Interviewer: The target is a DUF3022 domain-containing protein from Burkholderiaceae: MIQTELEQRIEEIELALAGIFESPKAPRVSSYDEGARLFIQLSWVMESHRDTSLDARCIVTIAFTKPQISRYAALDTAQRRVFQERLSAWVRAAFSERQSPPELQGDCAVELAAHDGLFDVPPAPSSY

The starting antibody Fv, with VH and VL each numbered sequentially, is: VH: QVQLQESGPGLVKPSQTLSLTCSFSGFSLTVSTYRVGWIRQPSGKGLEWLAYIYSDGSTNYNPSLKSRLTISKDTSKNQVSLKITSVTAADTAVYFCARTDNKWIAYWGQGTLVTVSS VL: DIQMTQSTSSLSASVGDRVTITCRASQRVGNDVAWYQQKPGKAVKLLIYYADDLYSGVPSRFSGSGSGTDYTLTISSLQQEDFATYFCQQRKKLPLTFGQGTKLEIK

The predicted pose of the binder on its target:
Amino acid sequence: MIQTELEQRIEEIELALAGIFESPKAPRVSSYDEGARLFIQLSWVMESHRDTSLDARCIVTIAFTKPQISRYAALDTAQRRVFQERLSAWVRAAFSERQSPPELQGDCAVELAAHDGLFDVPPAPSSY
Amino acid sequence: QVQLQESGPGLVKPSQTLSLTCSFSGFSLTVSTYRVGWIRQPSGKGLEWLAYIYSDGSTNYNPSLKSRLTISKDTSKNQVSLKITSVTAADTAVYFCARTDNKWIAYWGQGTLVTVSS
Amino acid sequence: DIQMTQSTSSLSASVGDRVTITCRASQRVGNDVAWYQQKPGKAVKLLIYYADDLYSGVPSRFSGSGSGTDYTLTISSLQQEDFATYFCQQRKKLPLTFGQGTKLEIK
């Protein structure tokens, strides 16, 4: 199976996010495509139990626009690593400030929309 | 409690426009994480996703029905509407309104039957 | 579009049986699979999301498994209330698509 370059770029972001929270069980990261937006969802276990149906789970969903993904893909390797660190730090900070949904209780879930500023990575120094 | 209820015409003649309304309670579509959508099921057949509408008013449609679909919302009335133009017998189905929970379709109405018959 | 195929349209079983329902995706969908239960006259219920995560309020006798393209829903000890039609669904890419359903009937 041959991955497209775009799939490889998305996988880089998934891998960067997979380890940002401690989890006693392997975390899950997936991406799904809803037309104008790409979503990356991270799910992990905060607290494991003998009865696994009692595991305390958290989910973070990050919405990206298709232009934002294209901006990331256009970065060079060093710039992509900077972006990955920025994204990871931003996700950790946003999760620690958790917003409770007004209508539902019980789930540890946060939805984030990636802002354009995350993608403002300086170019490598060169002839400029 | 999250609840959704579909209402529709019951019977529609071929070539007319089918209009459906979903009235919901227990949540607001102003919350950016929610999507409300329509799914239909012809008798004895599988489920077919038709459309989503998002809190910002953007939409996604099943391309198999192309330009025949229009989904819209009235946030102040807690309603989402679907129109299907130029209906045929193939549009006879039970129509469900549904909302996501964490991007999974979790809350469904009980459905409303629409029959397209001359 | 991603096709979801449930090769068995109807399955007969008795209370207490272990039942397995299968679903195949036409391309890789990873963990972006859900399972639903449908009974006549009732709202459809989400059972499993993320391929194997149990939705809130769903009995622990239900479980999901699979990755890539092949998925299963298992009921470990069938109860009277479990006779229904079961659908798989992918969310990996729009349009969302469902399997054709497997009707579970009393033997």

All structures and binding effects here come from computation, not measurement.

How should the VH D101->A variant rank against the starting template?

Designer: Level with it in predicted binding, so the template stays. In CDR-H3, D101 lies near the target's D107, another negative charge. Alanine removes that pairing but finds no lasting contact, which suggests the repulsion costs little.

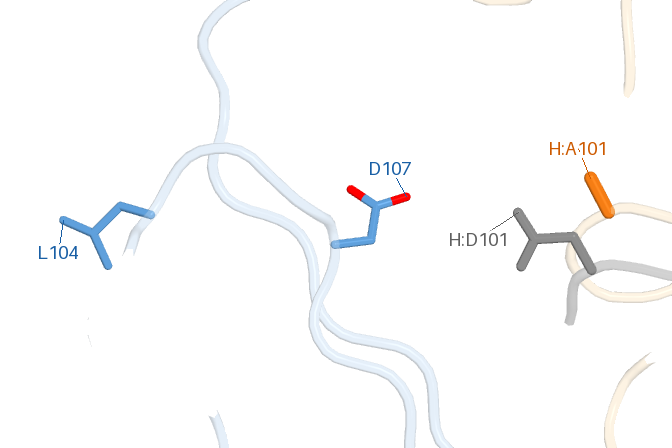
VH D101->A beside target L104 and D107, with the old side chain gray, the new one orange and target residues blue. Throughout, dashed lines are the polar contacts of just the one model drawn; the text goes by what most predictions agree on, which may be fewer bonds.

Interviewer: Is VH R99->H/VL K93->H expected to enhance or reduce affinity?

Designer: It is expected to do neither, and the template is unchanged. At VH 99 in CDR-H3, neither residue steadily engages the target. In CDR-L3, K93 only grazes the target's D33, while histidine rests against it, with no evident benefit to the pair.

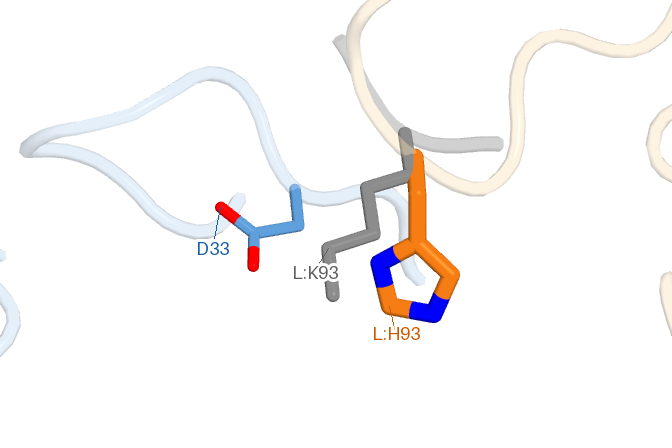
VL K93->H beside target D33.

Interviewer: Is VL R91->F a gain-of-affinity mutation?

Designer: No, predicted affinity falls sharply, so arginine stays. This CDR-L3 residue lies against the target's Y32 and hydrogen-bonds to its Q41. Phenylalanine offers a packing surface but no side-chain donor, so losing the polar contact may matter. The variant cannot be placed reliably on the target, leaving its contacts unknown.

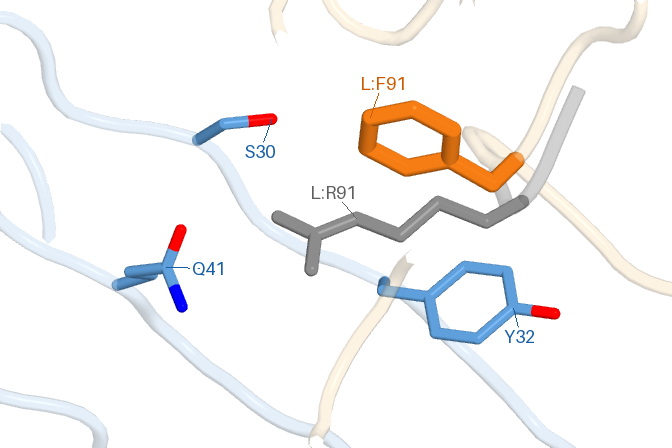
VL R91->F with target S30, Y32 and Q41.

Interviewer: Should I expect VH S58->T/VL K92->E to boost binding?

Designer: No, expect a steep decline, and both are discarded. In the template, S58 in CDR-H2 hydrogen-bonds to target R37, and K92 in CDR-L3 bonds to the backbone of target S31 and D33. The variant has no trustworthy bound structure. Glutamate might be repelled by the target's acidic D33 and E34, but the effects of the two mutations cannot be separated.

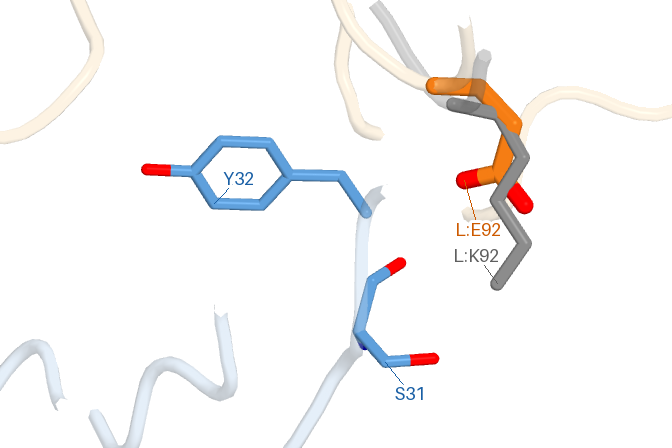
VL K92->E with target S31 and Y32.

Interviewer: Does VL N31->Y/D53->I weaken the hold on the target?

Designer: No, the predicted hold becomes firmer, and this becomes the template. In CDR-L1, N31 hardly reaches target R28, whereas tyrosine packs against it. In CDR-L2, D53 gives up salt bridges to target R28 and R57, and isoleucine just brushes target S43, R57 and I59.

Elsewhere, hydrogen bonds form from VH T33 to target E111 and from VL R91 to target Y32. VL Y50 loses its bonds to target R28 and Q41, and VH N102 leaves target I59. The new aromatic packing may outweigh the losses, but neither mutation can be credited alone.

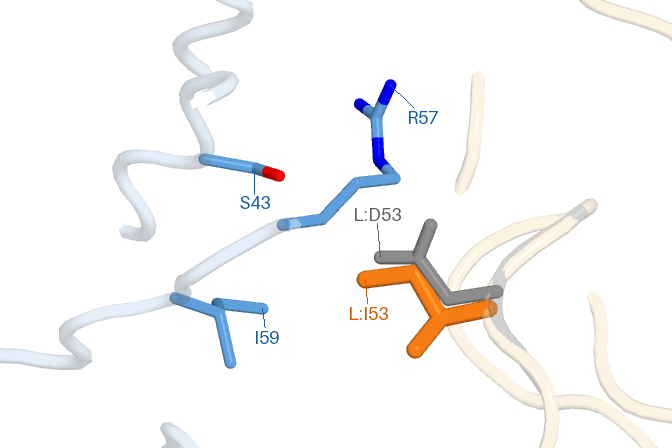
VL D53->I with target S43, R57 and I59, the old binder superimposed on the new pose.

Interviewer: Where does VH Y54->W rank against this template?

Designer: Below it in predicted binding, so tyrosine stays. In CDR-H2, Y54 hydrogen-bonds to target E34 and leans on target R37. Tryptophan spreads across the target's E34, A36, R37 and F39 but loses that bond, and VH N60 loses its bond to the same glutamate's backbone. Extra packing, here and elsewhere, apparently cannot replace those polar contacts.

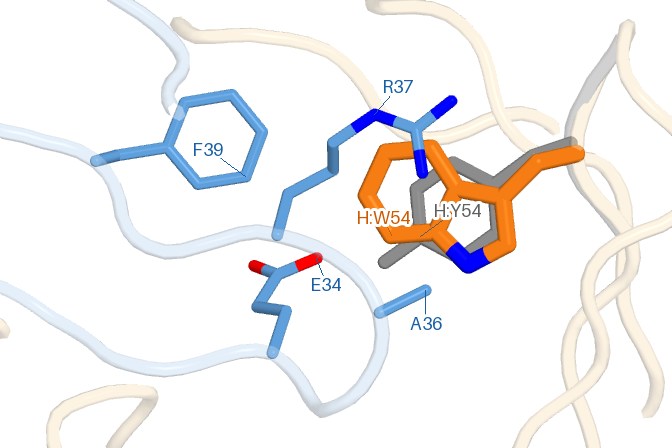
VH Y54->W with target E34, A36, R37 and F39.

Interviewer: Would you expect VH T33->K/VL R91->F to be affinity-enhancing or affinity-reducing?

Designer: Strongly reducing, by prediction, so neither is kept. T33 in CDR-H1 touches and hydrogen-bonds to target E111, while VL R91 bonds to target Y32 and Q41. Lysine might seem suited to a glutamate, but no dependable pose emerges. VL R91->F already does badly alone in the earlier template, so the lysine's own effect is unknown.

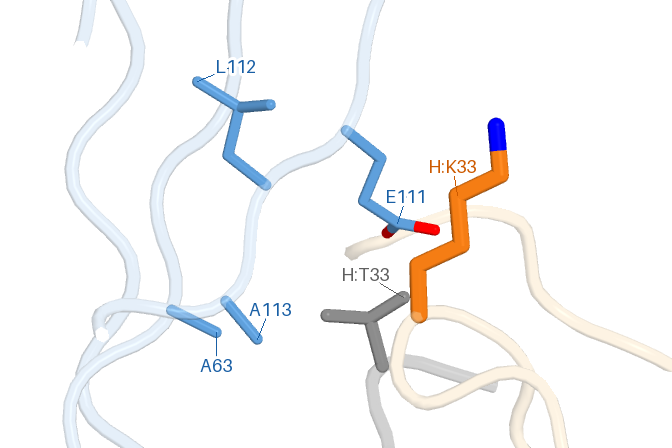
VH T33->K with target A63, E111, L112 and A113, the variant superimposed on the template's pose.

Interviewer: Does VH N102->Q bring a gain in affinity?

Designer: No, computed affinity is about the same, and asparagine stays. In this template, N102 in CDR-H3 packs against target T61 and E111, with hydrogen bonds to target V110 and E111. With the longer glutamine the pose shifts: its backbone bonds to target Q41, and it meets target I59 and L104. Contacts from VH T33 to target E111, and from VH Y54 and D56 to target R37, are lost. Gains and losses seem to cancel.

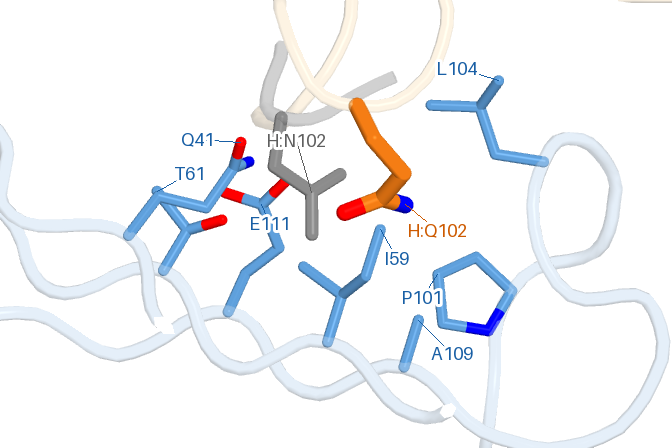
VH N102->Q with target residues including Q41, I59, T61, L104 and E111.

Interviewer: Is VL D32->N likely to boost binding?

Designer: Yes, a boost is predicted, and it joins the template. In CDR-L1, D32 only skims target S30, S31, Y32 and Q41. Asparagine hydrogen-bonds to the backbone of target S31, and VL Y31 gains a backbone bond to target S30, though VL Y50 and R91 lose bonds to target S30 and Y32, respectively. An amide can donate hydrogen bonds where a carboxylate cannot, which plausibly suits this strand.

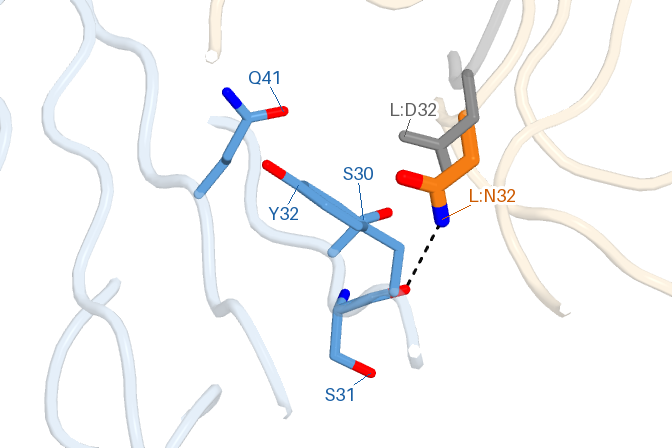
VL D32->N with target S30, S31, Y32 and Q41.

Interviewer: Does VH K103->P loosen the binder's grip?

Designer: Yes, the modelled grip is weaker, so the template stands. K103 in CDR-H3 forms a salt bridge with target D107, while proline makes no stable contact. The backbone bond from VH N102 to target Q41 also goes, as do bonds from VL Y31 and Y50 to target S30. The cause could be the missing charge or proline's constraint on the loop.

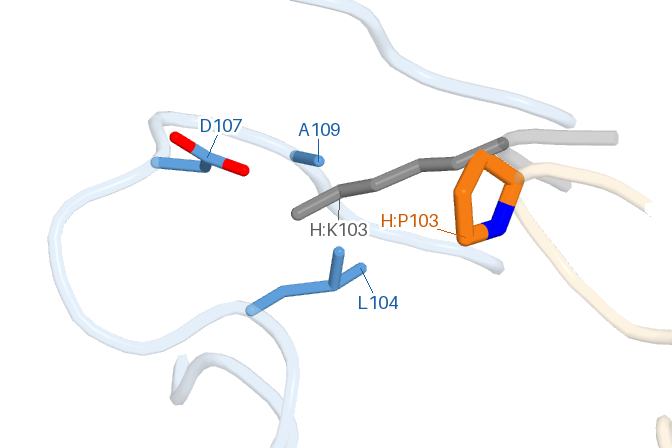
VH K103->P with target L104, D107 and A109.

Interviewer: How should VL I53->H rank against the template?

Designer: About level in predicted binding, so isoleucine remains. It rests on target R57, whereas histidine packs against and hydrogen-bonds to both target S43 and R57. The contacts do not explain why this brings no advantage.

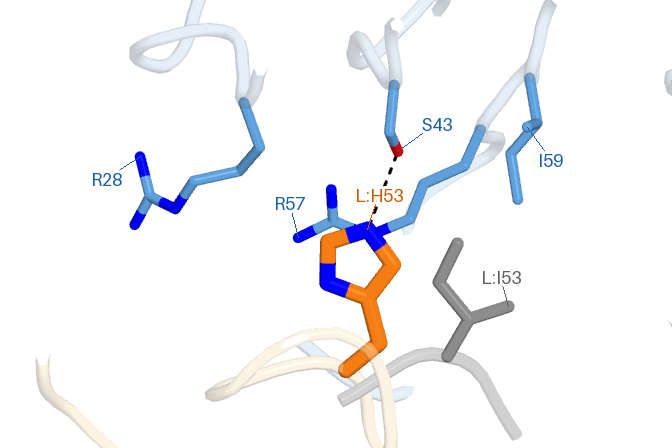
VL I53->H with target R28, S43, R57 and I59.

Interviewer: Is VL I53->T expected to raise or lower affinity?

Designer: Neither is expected, and isoleucine again stays. The smaller threonine scarcely reaches target R57, so isoleucine's packing there seems to contribute little.

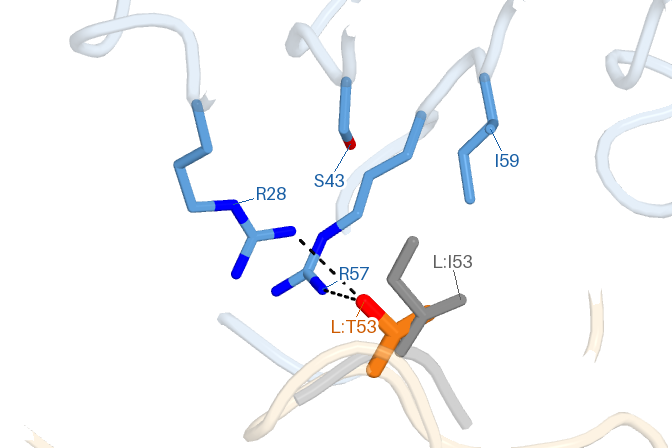
VL I53->T with target R28, S43, R57 and I59.

Interviewer: Is VH K103->G a gain-of-affinity mutation?

Designer: Yes, predicted affinity improves, making this the template. Glycine gives up the salt bridge to target D107 and only grazes target Y32. However, VH N102 now packs against target I59, VL N32 bonds to target S30, and VL Y50 settles against target R28, although VL Y31 loses its bond to target S30. Glycine and proline both remove the charge, with opposite results, so backbone freedom probably matters more, perhaps letting other residues seat better.

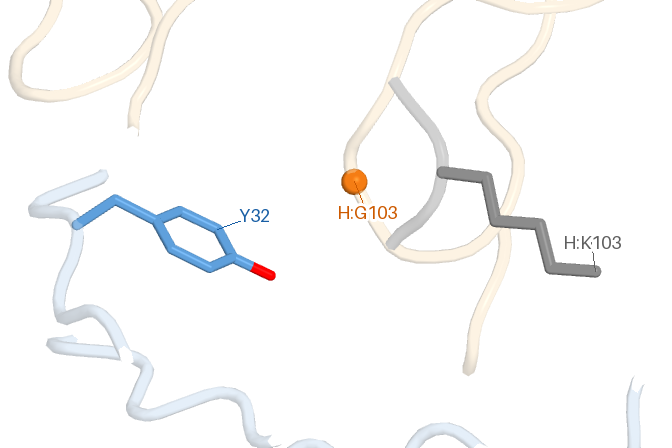
VH K103->G with target Y32, the old binder superimposed on the new pose.

Interviewer: Should I expect stronger binding from VH S32->K?

Designer: No, expect essentially no change, so serine stays. Both residues at this CDR-H1 position make only glancing contact with target E111, and lysine forms no salt bridge. VH Y34 loses its packing against target E103 without apparent cost.

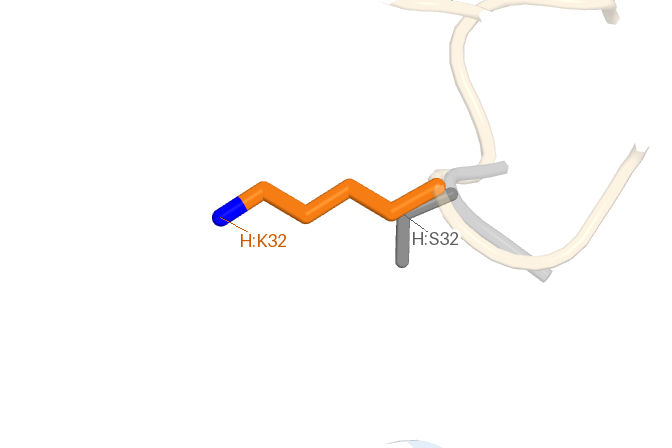
VH S32->K, with no target residue near enough to draw.

Interviewer: Which design is best overall?

Designer: The one carrying VH K103->G and VL N31->Y/D32->N/D53->I. It is predicted to bind far better than the start, with a confidently modelled interface: VH: QVQLQESGPGLVKPSQTLSLTCSFSGFSLTVSTYRVGWIRQPSGKGLEWLAYIYSDGSTNYNPSLKSRLTISKDTSKNQVSLKITSVTAADTAVYFCARTDNGWIAYWGQGTLVTVSS VL: DIQMTQSTSSLSASVGDRVTITCRASQRVGYNVAWYQQKPGKAVKLLIYYADILYSGVPSRFSGSGSGTDYTLTISSLQQEDFATYFCQQRKKLPLTFGQGTKLEIK

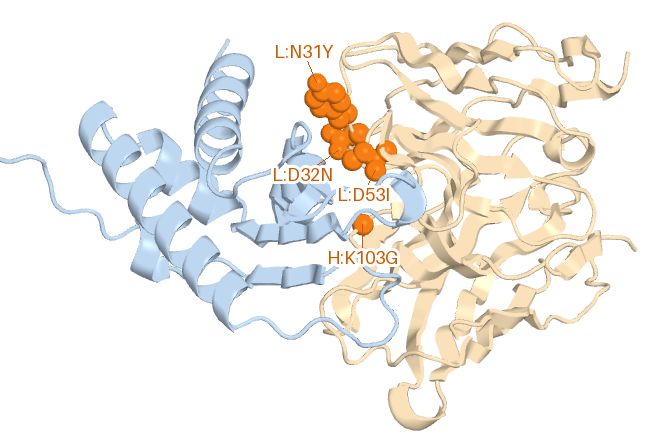
The final complex, with the target pale blue, the binder pale orange and side chains that differ from the start as orange spheres.

Interviewer: What does this target want from a binder?

Designer: The predictions favor hydrogen-bonding partners along the target's S30 to E34 stretch and at its Q41: a neutral amide at VL 32, arginine at VL 91 and tyrosine at VH 54. They also favor flexible glycine at VH 103. Tyrosine at VL 31 against target R28 is favored together with isoleucine at VL 53, where histidine or threonine does about as well.

Modelled salt bridges join VH R35, D56 and R99 to target E34, R37 and E103, respectively, and VL D52 to target R28, though no variant isolates their value.

The predictions argue against phenylalanine at VL 91, tryptophan at VH 54, proline at VH 103 and the pair VH S58->T/VL K92->E. At this site they tend to favor well-placed hydrogen bonds and a pliable CDR-H3 over simply adding contact.